# Reshaping a helical minibinder for stage VI sporulation protein F

A glycine in a loop stands out in the otherwise helical binding site on stage VI sporulation protein F from Eubacteriales. Beside it stretches a surface rich in methionine, leucine, isoleucine and valine, the target for an 89-residue minibinder.

Target sequence: MDKNFEKMAQELLNSPAASKLSGKKSELEKLMRSPEGKTIQNMLSGQEQHIMQAVSRGDMDVIKSTVSKILQTQEGAKLAEQIMKMMQK

Starting binder: DIEEFVDIIFEAFLEYLQKKYKKFKKEKKKKKGKGKEVEKKFRREIIKDLFFFILMVLFGIQLEKSGNREEAIELGKLFFAFMMEKAKN

The two are predicted to dock like this:
């Protein structure tokens, strides 16, 4: 598994998908510092202990639920819109 | 398929968080009297990791919606490789 994944990782770093991510790093960092990005980070701060307890027991459902909840907020919707605009360029 | 993308990136992220939590526990034990500092740094890192993960979920969803299914799957694999590499450090 790990050896196969290392080979796959090497191939992905040379792929067009990696190029698209590399060219957008600056824009992703701007989202982190945006008002909606900061608000979401505050929401995550309130969930951190809950998430890490789930991590320690291997409970992926809690992680999925937490992400889903944040994506359903107004701030999550604004992030989604910003990602969509970024990809249309 | 979008379900394949979701499974790949959530599985990778869970493994990454579990390794990071084990590192945190070891570091907290080693640094007597600095346990609060180690924990504070860990919490900040987890919040940023969660935010970055949410951005990657949104990015993959937008690739899927735009008919770029293969790119969304490749992004999931790239994210998994990236997270596994970060977990080594």
């Amino acid at each position: 598994m790990d050896k196969n994944f290392e080979k796959m990782a090497q191939e992905l770093l040379n792929s067009p998908a990696a190029s698209k991510l590399s060219g957008k790093k600056s824009e992703l960092e701007k989202l982190m510092r945006s008002p909606e990005g900061k608000t979401i980070q505050n929401m995550l701060s309130g969930q951190e202990q809950h998430i890490m307890q789930a991590v320690s027991r291997g409970d992926m459902d809690v992680i999925k639920s937490t992400v889903s909840k944040i994506l359903q907020t107004q701030e999550g919707a604004k992030l989604a819109e910003q990602i969509m605009k970024m990809m249309q360029k | 398929d979008i379900e394949e993308f979701v499974d790949i990136i959530f599985e990778a992220f869970l493994e990454y968080l579990q390794k990071k939590y084990k590192k945190f526990k070891k570091e907290k034990k080693k640094k007597k009297g600095k346990g609060k500092e180690v924990e504070k740094k860990f919490r900040r890192e987890i919040i940023k990791d969660l935010f970055f993960f949410i951005l990657m979920v949104l990015f993959g969803i937008q690739l899927e919606k735009s008919g770029n299914r293969e790119e969304a799957i490749e992004l999931g694999k790239l994210f998994f490789a990236f997270m596994m590499e970060k977990a080594k450090n």

At the start, the binder's first helix lay against that glycine, target G58, and nearby V55 and M60. Its second helix ran from target M52 past L44 and L79 to M87.

A script chose the changes, making each candidate from the current lead. Nothing was measured: the structures are models, and every effect on binding reflects a computer's assessment of the predicted interface.

## F42Y + D49N + F59I

F42Y + D49N + F59I was predicted to leave binding about the same, and was not kept. Binder Y42 met target M52 as phenylalanine had, and N49 only grazed target M8. The branched I59 preserved the hydrophobic contacts with target L21, I83 and M87 and added M86, without an evident net benefit.

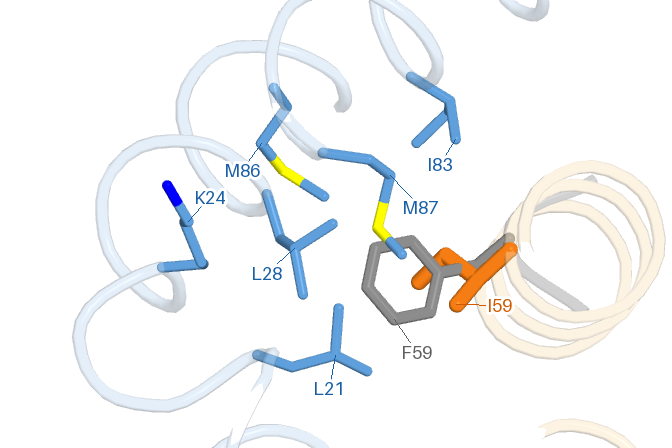
F59I is shown with the old side chain gray, the new one orange, and target residues including L21, I83, M86 and M87 blue. Here and below, any dashes link polar atoms that lie close in one sampled model; the text follows the consensus of the predictions, so the two can differ.

## I46A + L55T

I46A + L55T was predicted to impair binding severely. Binder I46 had rested against target E48 and M52, and binder L55 against target L79. The candidate could not be placed reliably, so its new contacts are unknown. Removing hydrophobic bulk from both parts of helix 2 is a plausible cause.

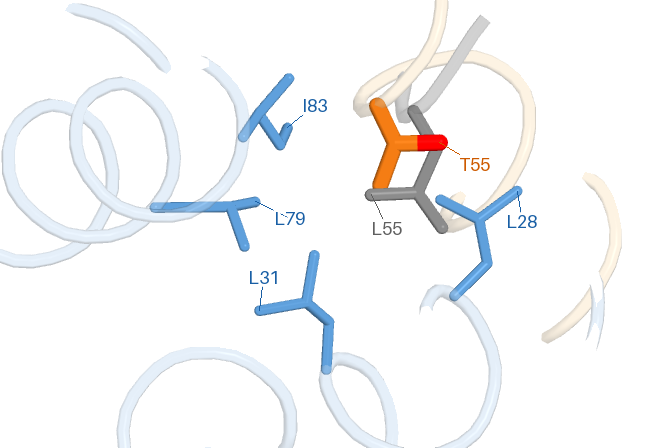
L55T appears beside target L28, L31, L79 and I83.

## L14M + A81N

Predicted binding hardly moved with L14M + A81N. Binder M14 retained target G58 and M60 but let go of V55 and I63, while binder Y21 picked up V55. Position 81, on the binder's third helix, made no consistent contact before or after. The starting design remained the current lead.

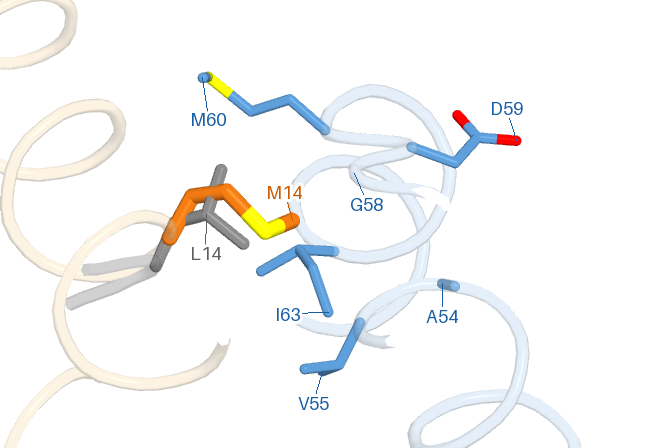
L14M is shown among target V55, G58, M60 and I63.

## Y21F + F53Q

Y21F + F53Q was predicted to weaken binding. Without the hydroxyl, binder F21 kept target M52 but lost S56. The polar Q53 only brushed target V67, which the phenylalanine ring had covered. Either loss could have mattered, and new contacts elsewhere with target I63 and M32 did not compensate.

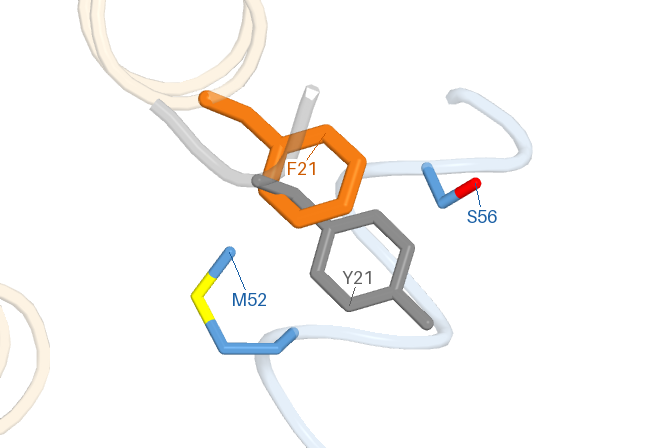
Y21F sits beside target M52 and S56.

## L14A + L50V + E74Q

L14A + L50V + E74Q made little difference to predicted binding and was set aside. Binder A14 retained only target M60, and V50 kept target L44 but lost I51. Binder position 74 traded a faint touch on target A17 for one on L12. New contacts from binder Y21, R43 and I47 may have offset the smaller side chains.

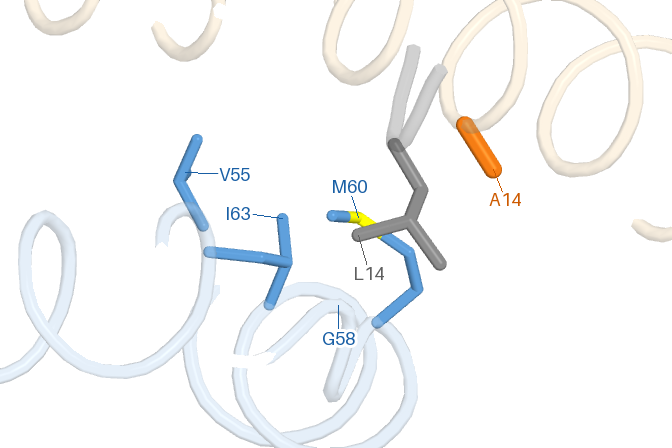
L14A is drawn with target V55, G58, M60 and I63.

## Y21N + V57L + L58I

With Y21N + V57L + L58I, predicted binding stayed level, and the current lead stood. Binder N21 kept target M52 and hydrogen-bonded to S56, while binder L57 remained peripheral. I58 reached target L71, L79, A80 and I83 just as leucine had, suggesting that this pocket accepts a similarly sized aliphatic side chain.

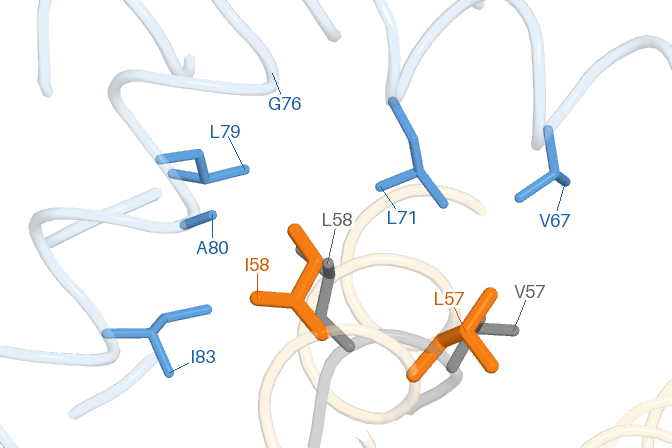
L58I and V57L appear with target V67, L71, L79, A80 and I83.

## M56L + F59L

M56L + F59L had no clear effect on predicted binding and was dropped. Both binder positions lost touch with target L21, though M56 had only skimmed it. Binder L59 still met target I83 and M87, perhaps the more important partners here.

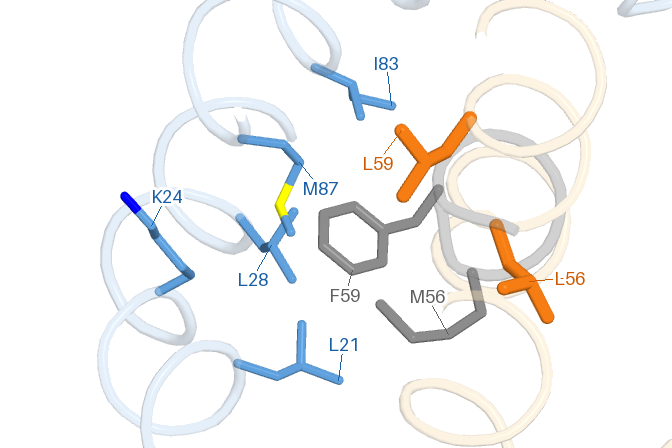
F59L and M56L are shown near target L21, I83 and M87.

## F42M + L63M + F80L

The prediction for F42M + L63M + F80L was essentially unchanged binding, so the current lead stayed. Binder M42 made looser contact with target M52 than the ring had, M63 took over leucine's contact with target M87, and position 80 stayed out of steady contact. Flexible methionine seemed acceptable at both ends of helix 2's contact strip.

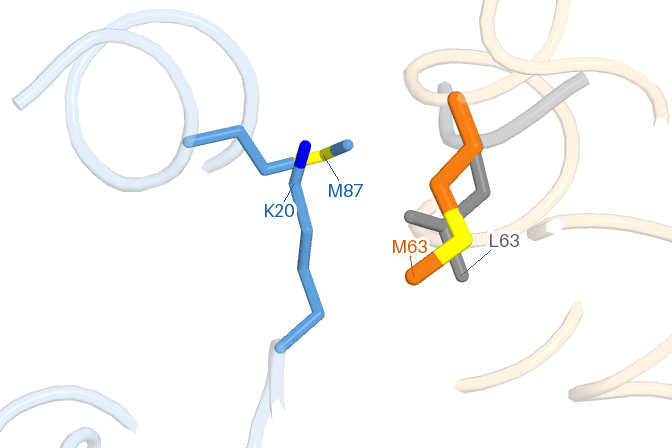
L63M is drawn with target K20 and M87.

## F10Y + Q18L + L58F

F10Y + Q18L + L58F was predicted to weaken binding greatly. Binder Y10 lost target V67, and L18 could not make glutamine's hydrogen bond to the backbone of target V55. Binder F58 kept leucine's partners and also reached target G76, possibly crowding the pocket. No single change can be assigned the blame.

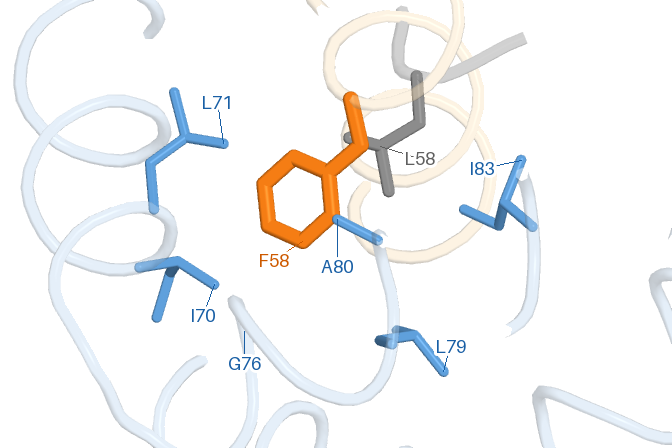
L58F sits among target L71, G76, L79, A80 and I83.

## F51M + L58H + Q62I

A large loss of binding was predicted for F51M + L58H + Q62I, which yielded no trustworthy bound arrangement. Binder F51 had nestled among target L31, M32, G37, I40, Q41 and L79, while binder Q62 had lain against target I83, M84 and M87. Losing the F51 ring or putting polar histidine in L58's greasy pocket could each be costly, but the effects cannot be separated.

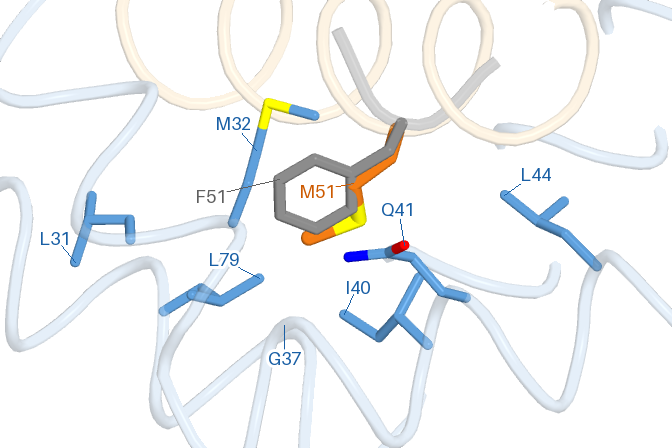
F51M is shown with target L31, M32, G37, I40, Q41 and L79.

## E11V + F51D

E11V + F51D was predicted to impair binding sharply. Binder position 11 only grazed target M60 in either form. D51, however, exchanged phenylalanine's extensive packing for glancing contacts with target M32, Q41 and L44. It is the likelier culprit, since a short, charged side chain fills a hydrophobic pocket poorly and is costly to remove from water.

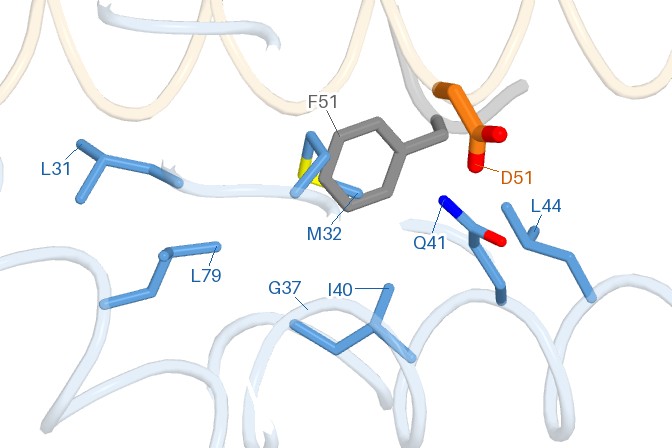
F51D appears among target L31, M32, Q41, L44 and L79.

## I47V + L50M + F59I

I47V + L50M + F59I was predicted to improve binding, and all three changes passed into the current lead. Binder V47 kept target Q41, L44 and S45, and I59 kept target L21, I83 and M87. The longer M50 held target L44 and I51 while extending to T66. That reach offers a plausible explanation, though L50M was not tested alone.

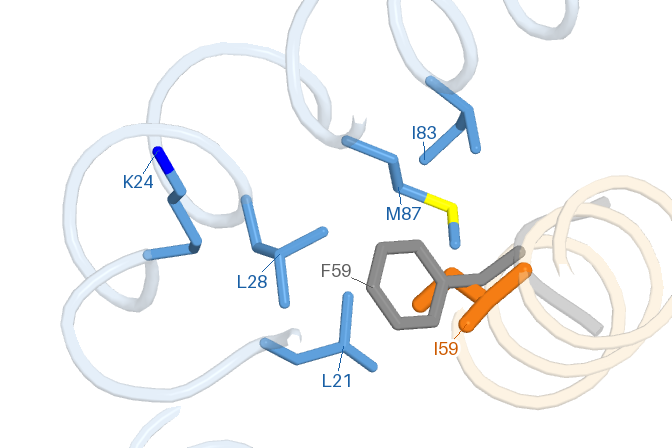
F59I is drawn beside target L21, L28, I83 and M87.

## E11D + F53V

E11D + F53V roughly matched the current lead in predicted binding and was not adopted. Both side chains shrank, loosening binder position 11 from target M60 and position 53 from target V67. A ring at 53 therefore looked dispensable, at least with a nonpolar replacement.

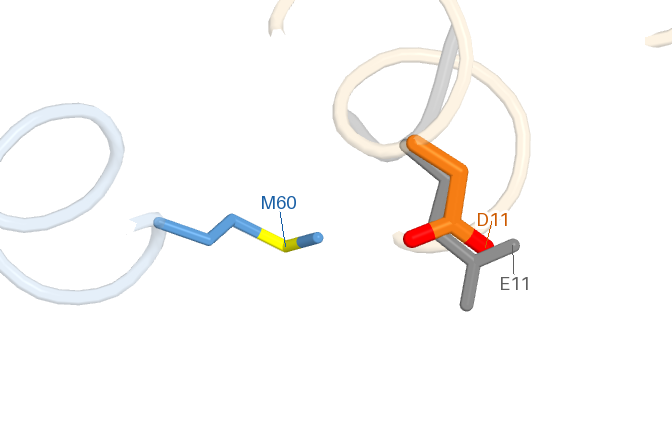
E11D is shown next to target M60.

## K48A + M50Q

Binding was predicted to weaken with K48A + M50Q. Binder K48 had contacted target M32, whereas A48 met target D2. Q50 retained target L44 and I51 but lost T66. Glutamine is about as long as methionine, but its polar amide probably suited these hydrophobic neighbours less well. Either change may have contributed.

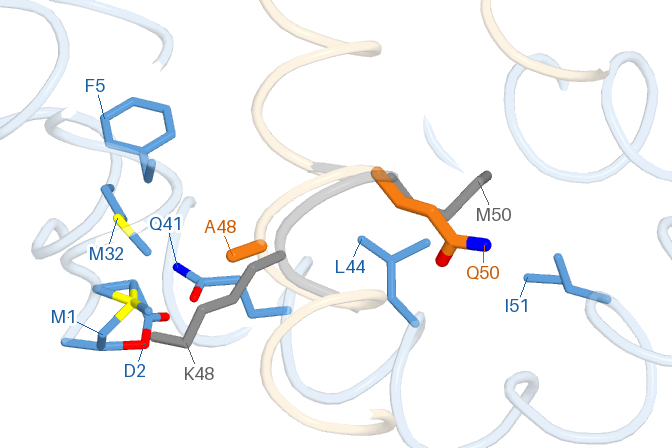
M50Q and K48A appear with target D2, M32, L44 and I51.

## L14V + E39L + F52L

L14V + E39L + F52L was predicted to impair binding. Binder V14 added target I63, and L39 settled more closely against target M52. But where binder F52 had covered target F5, M8 and A9, leucine reached only F5. That loss, with binder F10 leaving target M60 and K48 leaving target M32, may have outweighed the gains.

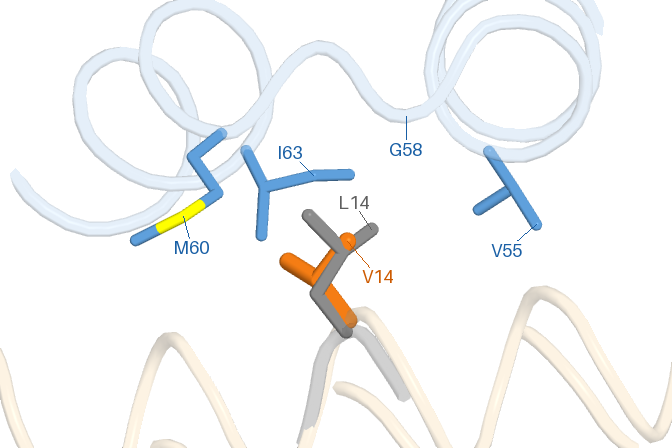
L14V sits near target V55, G58, M60 and I63.

## M50V + E71L

Weaker binding was predicted for M50V + E71L. Binder V50 kept target L44 but fell short of I51 and T66, and L71 gave up glutamate's salt bridge to target K20. Valine had earlier been tolerated in place of binder L50, so the cost may reflect losing methionine's extra reach, the charge pair, or both.

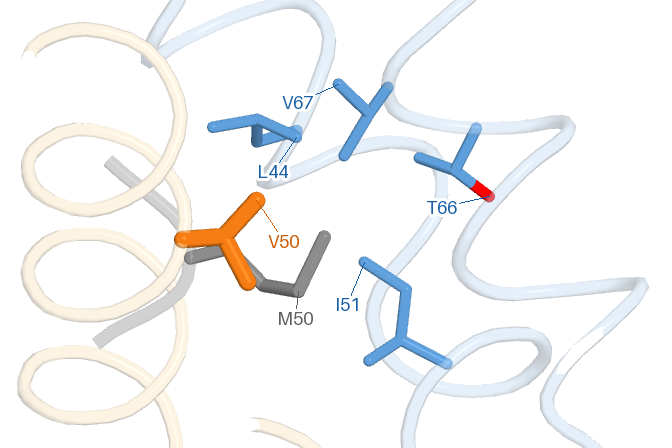
M50V is shown with target L44, I51, T66 and V67.

## R43L + I46L

R43L + I46L was predicted to strengthen binding and became the current lead. Binder L43 sacrificed arginine's salt bridge to target E48 but still lay against E48 and M52. Binder L46 kept target I51 and added M52, while binder E39 gained a hydrogen bond to target Q49. That bond and better nonpolar cover for M52 may have repaid the lost charge pair.

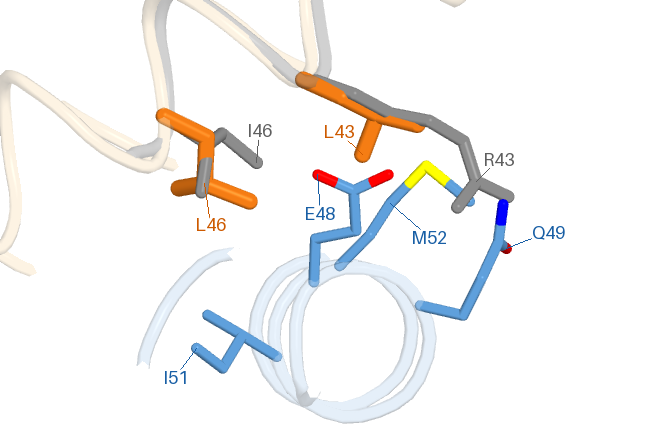
R43L and I46L appear beside target E48, Q49, I51 and M52.

## The final design

The best design carried R43L + I46L + I47V + L50M + F59I, all on helix 2. It was predicted to bind better than the start, with a confidently modelled interface.

Final binder: DIEEFVDIIFEAFLEYLQKKYKKFKKEKKKKKGKGKEVEKKFLRELVKDMFFFILMVLIGIQLEKSGNREEAIELGKLFFAFMMEKAKN

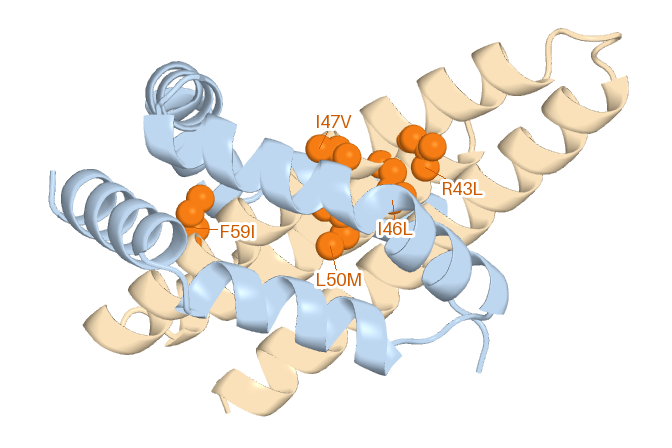
The final complex shows the target in pale blue and the binder in pale orange, with side chains that differ from the start as orange spheres.

## What this target wants

The predictions favor a continuous hydrophobic face on binder helix 2. At its core are an aromatic F51 in the pocket around target L31, M32 and I40, and leucine or isoleucine at 58 against target L71, L79 and I83. The best combination also put methionine at 50, reaching target T66, and leucines at 43 and 46 over target M52. Binder position 59 accepted phenylalanine, leucine or isoleucine.

Around that core, the predictions support keeping binder F10, the Q18 hydrogen bond to target V55, a polar group at 21 near target S56, F52 beside target F5, and E71 near target K20.

They argue against charge at binder position 51, rings at 58, glutamine at 50, and shrinking 46 and 55 together. Because every candidate combined changes, these single-position preferences remain inferences.